Mutating an antibody Fv against the CBM20 domain of a GPCPD1 homolog

The target is the CBM20 domain of the putative glycerophosphocholine phosphodiesterase GPCPD1 homolog 1 from Caenorhabditis elegans: MDQDYKAHFKVFCSEVREWEKIHVVGSLPVLGEWNPRKSFPLTKSTDEENTFHAIVSVPSSIKEFNFRYIRVMYLDPSENNTSEPIMVLSKWETFNNARTCLIGVESQDGVARKNITDQFGS

The starting antibody Fv is: VH: QVQLVQSGAEVKKPGSSVKVSCKASGYNFNRMIINWVRQAPGQGLEYLGIIYPFVRGQNYNEKFKGRVTITADKSTSTAYMELSSLRSEDTAVYYCARDEVTDDGELTWLAVWGQGTMVTVSS VL: DVVMTQSPLSLPVTLGQPASISCRSSQSLLFNVGLHLLYWFQQRPGQSPRRLIYQASKRSSGVPDRFSGSGSGTDFTLKISRVEAEDVGVYYCMQYLDFPATFGQGTKLEIK

Predicted structure:
């Protein structure tokens, strides 16, 4: 089986609008290789206000990857019953450099895990 | 082809409001993204805000401190920009402009512009 | 807000000669490798602005190939390889990495 580890993303964003979603985009294929349309969606927390989560499986051969959080929205799918919604990038993190995740080679309790906790834009 | 046609020139008194229309043709209005930009006489361009009609979302340049309201009417394929509490420095040409999707699938900004609407604020 | 600074503000050019306009941003416009959220617009006298260049270097549809954009990070350049009479007008750079979109002051290109 794949020797994946789990990257647990957690981001706080108080500025997110009710029509927006938070995604993560980055260097990895599962993060879309910097293509926003292939970014990985986060889910809004029911327990913590303005908090968004995702769990992403990362191949064990990957020791480092880069990413940013983005705010997206989807345009009307109802105008074409067979068309995919159009994803529009409404905002991305404003700091200059992408975030870096460095993955250690440490053993884990049954499943390799990396916790990533951020605040959108900082 | 897509055209953006704006309402005619307006002359307004300080303290009043103005509402400029921008009618889109040849485009799916629910996928339309409309920006508003103004240009005072002899001056540069200043961004006002944006509307996403499908999700009924708007975002405004904070400089205008809640004086700007951008709306849309799907039945007429028309976006509107209303500026309240007008001052003489609001004298400008007001433009609407829509975005465009690139071959790379990314939304690019301000691809197609309307003809502009002159708003003059004088006492 | 991101500050956009253009130079020169006035650019007299002889017909048929090249022209170059610089734009500097107060912060990097790089989203990822090779993608910069920097745009160039042309406004001919009495007309609406027209987008020339998107994402720093890509020409909009219908824009002649004598227009080219380049640059990275905070420093960007619009070049016109051979200025024609129809190129007279004001040129603006713009960023949309961070809301609101912000424009440079404009560069007025004139035929001398």
């Amino acid at each position: 089986m794949d020797q994946d580890y789990k990257a647990h993303f957690k981001v706080f964003c108080s500025e997110v609008r009710e029509w927006e979603k938070i995604h993560v985009v980055g260097s990895l294929p599962v993060l879309g290789e910097w293509n926003p349309r292939k970014s990985f969606p986060l889910t809004k927390s029911t327990d913590e206000e303005n908090t968004f989560h995702a769990i992403v499986s990362v191949p064990s051969s990957i020791k480092e990857f880069n990413f940013r959080y983005i705010r997206v929205m989807y345009l009307d799918p109802s105008e074409n019953n067979t068309s995919e919604p159009i994803m529009v990038l409404s905002k991305w993190e404003t700091f200059n450099n992408a975030r870096t995740c460095l993955i250690g080679v440490e053993s884990q309790d049954g499943v390799a895990r990396k916790n990533i906790t951020d605040q959108f834009g900082s | 082809q897509v055209q953006l046609v704006q309402s005619g020139a307006e002359v307004k008194k300080p303290g009043s409001s103005v509402k400029v229309s921008c009618k889109a043709s040849g485009y799916n209005f629910n996928r339309m993204i409309i920006n508003w930009v103004r240009q005072a006489p002899g001056q540069g361009l200043e961004y006002l805000g944006i509307i996403y009609p499908f999700v009924r979302g708007q975002n405004y340049n904070e400089k205008f401190k809640g004086r700007v309201t951008i709306t849309a009417d799907k039945s007429t394929s028309t976006a509107y920009m209303e500026l309240s509490s007008l001052r003489s420095e609001d004298t400008a040409v007001y433009y609407c402009a829509r975005d465009e999707v690139t071959d790379d699938g990314e939304l690019t900004w301000l691809a197609v512009w309307g003809q502009g609407t002159m708003v003059t604020v004088s006492s | 807000d991101v500050v956009m600074t253009q130079s020169p503000l006035s650019l007299p050019v002889t017909l048929g000669q090249p022209a170059s306009i610089s734009c500097r941003s107060s912060q990097s416009l790089l989203f990822n490798v090779g993608l910069h959220l920097l745009y160039w617009f042309q406004q001919r006298p009495g007309q609406s602005p027209r987008r020339l260049i998107y994402q720093a270097s890509k020409r909009s549809s219908g824009v002649p190939d004598r227009f080219s954009g380049s640059g990275s990070g905070t420093d960007f350049t619009l070049k016109i390889s051979r200025v024609e009479a129809e190129d007279v007008g004001v040129y603006y750079c713009m960023q949309y990495l961070d809301f609101p979109a912000t424009f440079g002051q404009g560069t007025k290109l004139e035929i001398k």

The site combines hydrophobic strand residues (Met73, Leu75, Ile86, Val88, Trp92) with basic ones (Arg68, Lys91), bordered by loops carrying Arg17, Trp19, Trp34 to Arg37 and Asp76 to Ser78. Every structure and outcome here is computed, and none is measured. Antibody residues are marked VH or VL, and unmarked residues belong to the target. Numbering runs sequentially along each chain, without an antibody scheme. Each variant is compared with the parent sequence, the best design so far, beginning with the starting Fv, which has no reliably predicted binding mode.

The first variant combines VH I33A in CDR-H1 with VH F54G in CDR-H2, and it ranks worse. Both mutations remove hydrophobic bulk, but neither parent nor variant docks convincingly, so no particular lost contact can be blamed. The parent sequence is unchanged.

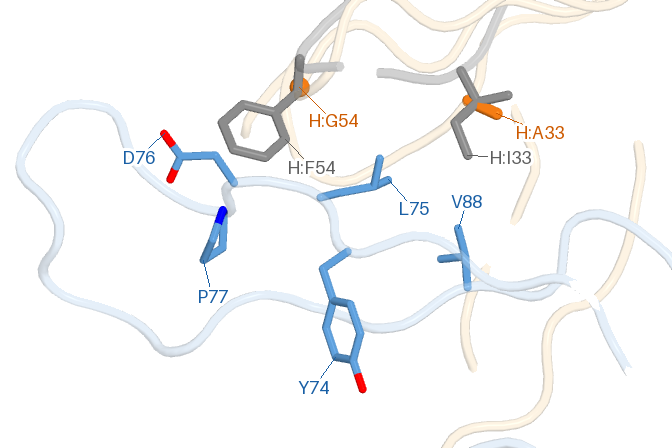
VH I33A and F54G are shown with target Tyr74 to Pro77 and Val88, with old side chains in gray, new ones in orange and target residues in blue. These views use one predicted model apiece and draw its polar contacts as dashes; some don't hold up in repeat predictions, and the text doesn't count them.

VH R56Y in CDR-H2 and VH L107D in CDR-H3 are together predicted to impair binding. One removes a positive charge and the other adds a negative one. The Fv's placement remains uncertain, leaving the result unexplained, and both are dropped.

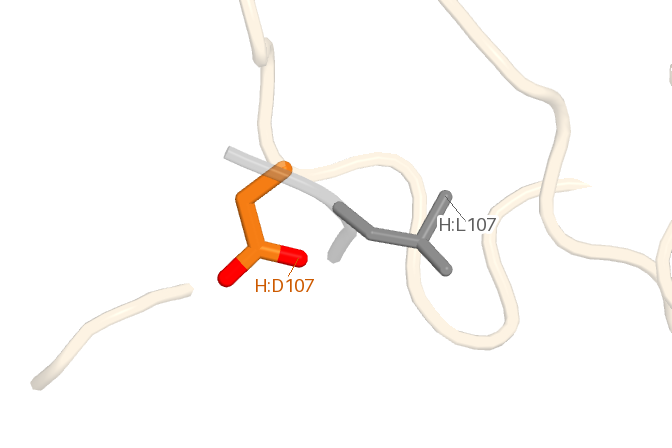
VH L107D is shown with the old binder overlaid on the new pose and no target residue near enough to draw.

Pairing VH N28T in CDR-H1 with VL F31T in CDR-L1 gives what is probably a poorer predicted binder. Threonine replaces an amide at one position and an aromatic ring at the other, again with no dependable interface to interpret. Neither mutation is kept.

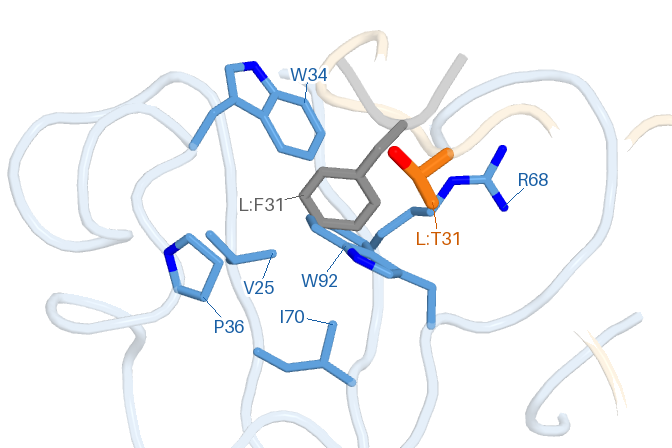
VL F31T is shown with target residues including Trp34, Pro36, Arg68 and Trp92.

VH N30H in CDR-H1 with VH R56I is predicted to be damaging. Both variants that replace VH Arg56 have now ranked worse, but each has a second mutation and neither has a trustworthy pose, so the arginine's importance is not established. The starting Fv remains the parent sequence.

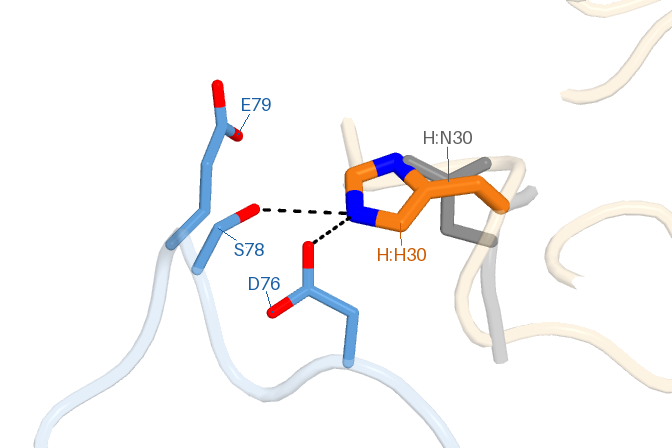
VH N30H is shown beside target Asp76, Ser78 and Glu79.

The adjacent CDR-L1 mutations VL F31D and N32P produce a large predicted gain. The Fv now adopts a credible pose, in which VL Pro32 rests against Arg68 and Trp92 while VL Asp31 only grazes Trp92. Proline restricts the backbone and its ring sits well against aromatic faces, so it may both shape the loop and supply a fitting surface. Removing the phenylalanine could also matter, and this variant cannot separate the effects. Both mutations enter the parent sequence.

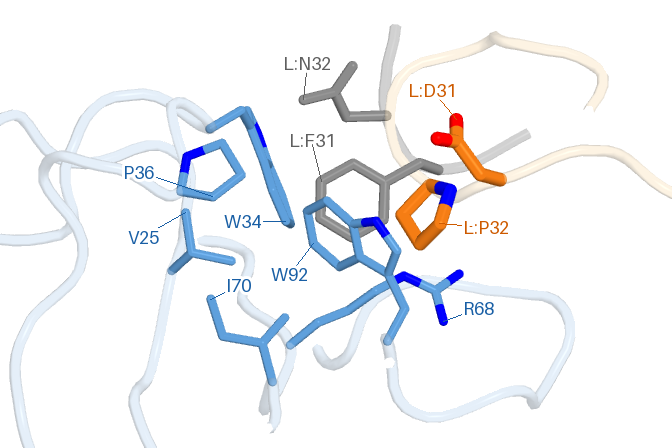
VL F31D and N32P are shown with target Trp34, Pro36, Arg68, Ile70 and Trp92.

VH D104L in CDR-H3 with VL D98E in CDR-L3 ranks slightly better. Like the aspartate before it, VH Leu104 lies at the fringe of Asn35, Pro36 and Arg37, and it also brushes Met87. VL Glu98 makes only light contact with Lys91 in this model, where VL Asp98 forms a salt bridge. Meanwhile, VH Thr102 gains a backbone hydrogen bond to Arg37. A small adjustment of CDR-H3 may therefore outweigh the weakened charge pair. Both mutations are carried forward.

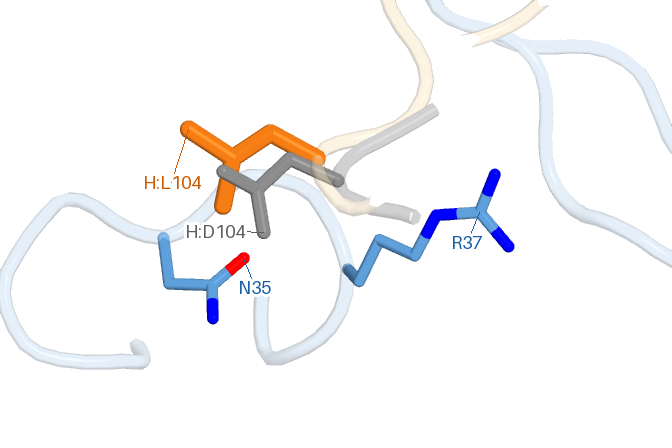
VH D104L is shown near target Asn35 and Arg37.

The variant with VH N30T and VH D103E is a poorer predicted binder. VH Asn30 sits against Asp76, whereas threonine makes only glancing contacts from Leu75 to Ser78. In CDR-H3, VH Glu103 retains the aspartate's backbone hydrogen bond to Arg37, but VH Thr102 loses its own. New contacts form elsewhere, joining VH Asn28 to Ser78, VH Arg31 to the Pro77 backbone and VH Phe54 to Tyr74, yet they apparently do not compensate. The parent sequence stands.

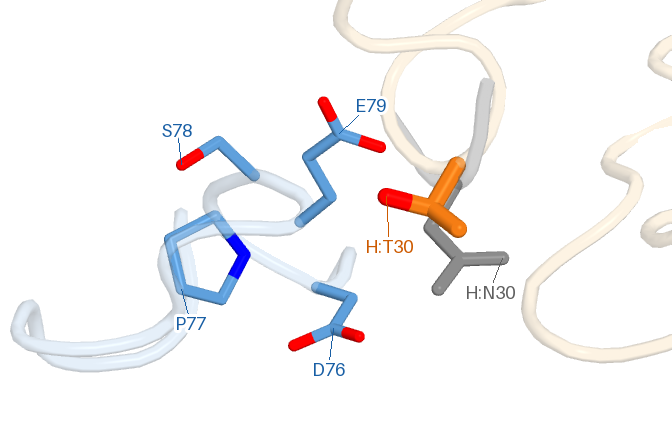
VH N30T is shown along the target loop from Asp76 to Glu79.

Back in CDR-L1, VL D31W and P32D bring a predicted loss. The local contacts look attractive: VL Trp31 lies against Leu89, Lys91 and Trp92, where the aspartate hardly reaches the target, and VL Asp32 keeps the proline's partners while adding a salt bridge to Arg68. VH Asn28 and VH Asn30 also gain hydrogen bonds, to Ser78 and the Pro77 backbone respectively. However, VH Val101 loses its packing against Val88, as does VL Val33 against Trp92. Those nonpolar contacts, and perhaps the proline's rigidity, may be worth more than the additions. VL Asp31 and VL Pro32 stay.

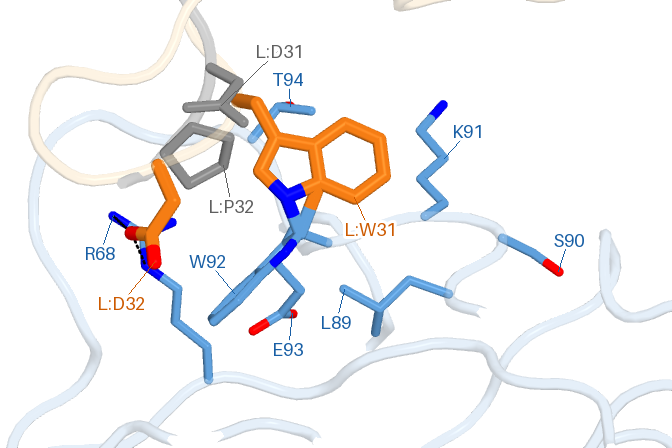
VL D31W and P32D are shown with target Arg68 and Leu89 to Thr94.

VH F54H and Q58D, both in CDR-H2, are predicted to be tolerated, with no clear change in rank. Histidine covers Leu75 and Asp76 as phenylalanine does, and aspartate stays as peripheral to Arg17 and Trp19 as glutamine. Elsewhere, VH Asn30 gains a hydrogen bond to Glu79 and VH Leu104 settles against Asn35, while VH Asp103 loses its backbone bond to Arg37. The exchanges seem to cancel, and the variant is not adopted.

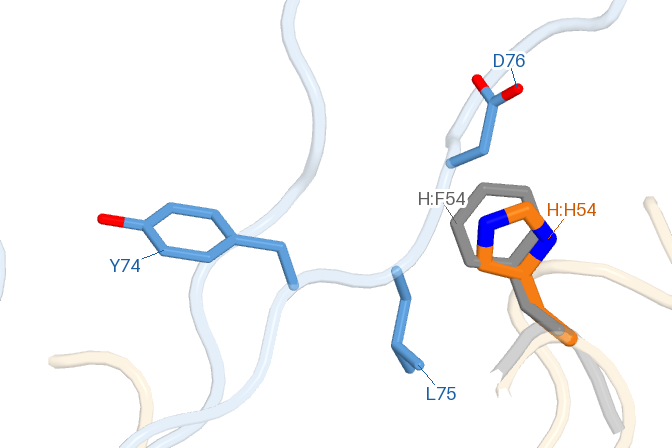
VH F54H is shown beside target Tyr74, Leu75 and Asp76.

VH V101I in CDR-H3 with VL V33L in CDR-L1 is predicted to improve binding. The partners stay the same, with VH Ile101 against Val88 and VL Leu33 against Trp92. Each side chain grows by one carbon, which plausibly fills space at an existing hydrophobic contact without burying a polar group. Either or both could be responsible, and both join the parent sequence.

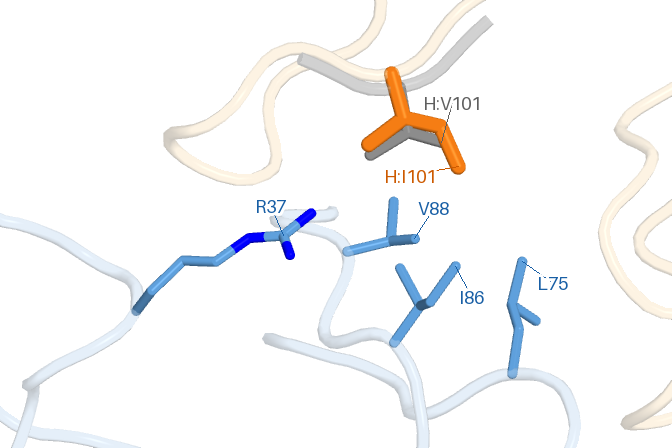
VH V101I is shown among target Arg37, Leu75, Ile86 and Val88.

Combining VH F54G with VH Q58T yields a slight predicted gain. Glycine gives up the ring's packing against Leu75 and Asp76, retaining only a faint contact with Asp76. VH Thr58 forms a backbone hydrogen bond to Arg17, which glutamine merely skirts. That bond, or extra freedom in CDR-H2, may offset the lost packing. Both mutations are retained. VH F54G also appears in the first variant, which ranks worse with a different partner and parent, so a pair's result is no verdict on each member.

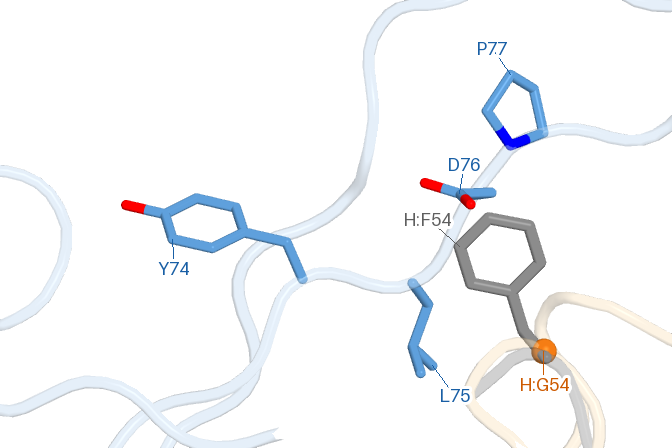
VH F54G is shown with target Tyr74 to Pro77.

VH N28H with VH N59Y in CDR-H2 ranks about level with the parent sequence. VH Asn59 scarcely reaches Arg17, whereas tyrosine nestles against Arg17, Trp19 and Met73 and hydrogen bonds to Trp19, Glu20 and Ser90. VH Asn30 and VH Arg31 also close on Pro77, and VL Leu33 on Trp34. In return, VH His28 trades packing against Ser78 for a marginal contact with Pro77, VH Ile33 loses its packing against Leu75, and VH Thr102 loses its bond to Arg37. A richer set of contacts need not rank better, and the variant is set aside.

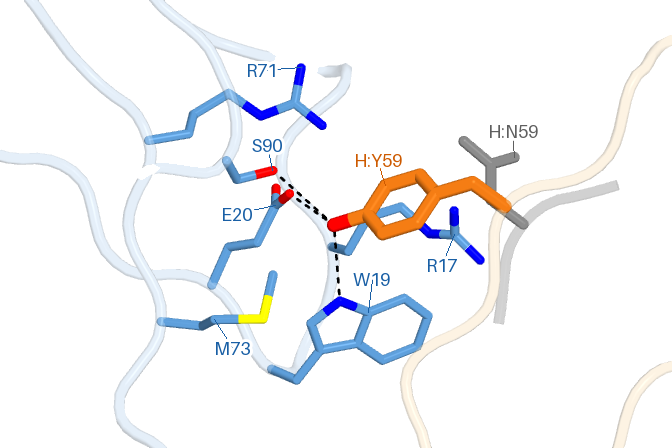
VH N59Y is shown with target Arg17, Trp19, Glu20, Met73 and Ser90.

VH V55I in CDR-H2 and VH I101L leave predicted binding essentially unchanged. VH Ile55 keeps the valine's contact with Trp19 but shifts from Leu75 to Pro77, and VH Leu101 still meets Val88. Asp76 gains a hydrogen bond from VH Asn28 and a salt bridge from VH Arg31, while the VH Thr102 bond to Arg37 and VL Leu33 packing against Pro36 disappear. Both positions seem to accept a similar aliphatic side chain, but neither mutation is taken up.

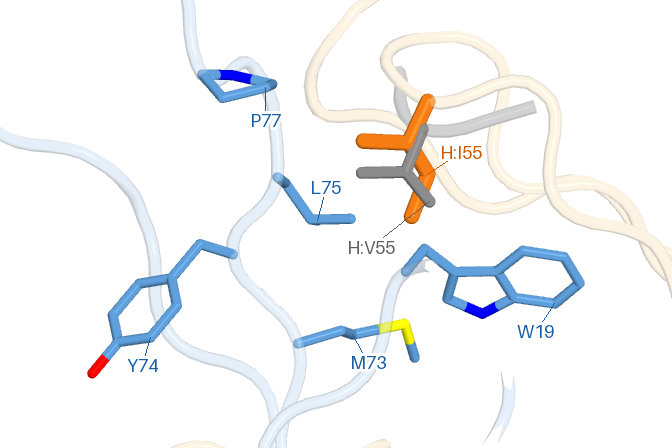
VH V55I is shown with target Trp19, Met73, Leu75 and Pro77.

VH N28T with VH T58V is predicted to be roughly neutral. VH Thr28 lies against Ser78 just as asparagine does. VH Val58 resembles threonine in shape, but loses the backbone hydrogen bond and only skims Arg17 and Trp19. New packing of VH Arg31 against Pro77 may compensate, or the bond may contribute little. The parent sequence is kept.

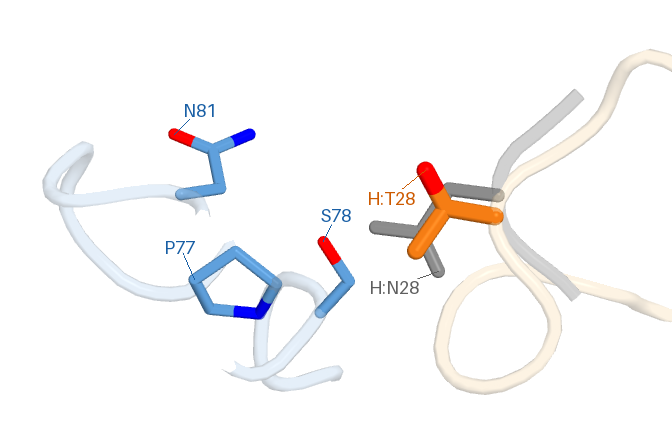
VH N28T is shown near target Pro77, Ser78 and Asn81.

The best design overall carries VH F54G, Q58T, V101I and D104L with VL F31D, N32P, V33L and D98E: VH: QVQLVQSGAEVKKPGSSVKVSCKASGYNFNRMIINWVRQAPGQGLEYLGIIYPGVRGTNYNEKFKGRVTITADKSTSTAYMELSSLRSEDTAVYYCARDEITDLGELTWLAVWGQGTMVTVSS VL: DVVMTQSPLSLPVTLGQPASISCRSSQSLLDPLGLHLLYWFQQRPGQSPRRLIYQASKRSSGVPDRFSGSGSGTDFTLKISRVEAEDVGVYYCMQYLEFPATFGQGTKLEIK

It is a far better predicted binder than the starting Fv, with moderate confidence in the modelled interface. In this model, VH Leu104 rests on Pro36 and VL Glu98 does form a salt bridge with Lys91.

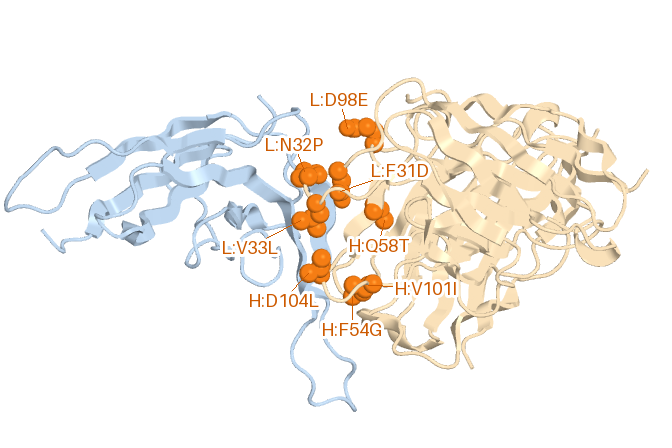
The whole final complex is shown with the target in pale blue, the Fv in pale orange and side chains that differ from the start as orange spheres.

Against this target, the predictions favor snug nonpolar contacts around Trp92, Val88 and Leu75. In CDR-L1, that means VL Pro32 against Arg68 and Trp92, introduced together with VL Asp31, and an aliphatic VL Leu33 against Pro36 and Trp92. Val88 is covered by VH Leu107 and by isoleucine, or perhaps leucine, at VH position 101. VH Ile33 and VH Val55 cover Leu75, and VH Tyr52 meets Met73.

The favored polar contacts largely involve backbone atoms, linking VH Thr102 and VH Asp103 to Arg37, VH Gly105 to Leu89, VH Arg31 to Glu84 and VH Thr58 to Arg17. An acidic side chain at VL position 98 complements Lys91. VH positions 28, 54 and 58 appear permissive once a pose is established. The predictions argue against placing tryptophan and aspartate together at VL positions 31 and 32, against combining VH N30T with D103E, and more generally against adding new contacts at the expense of the packing on Val88 and Trp92.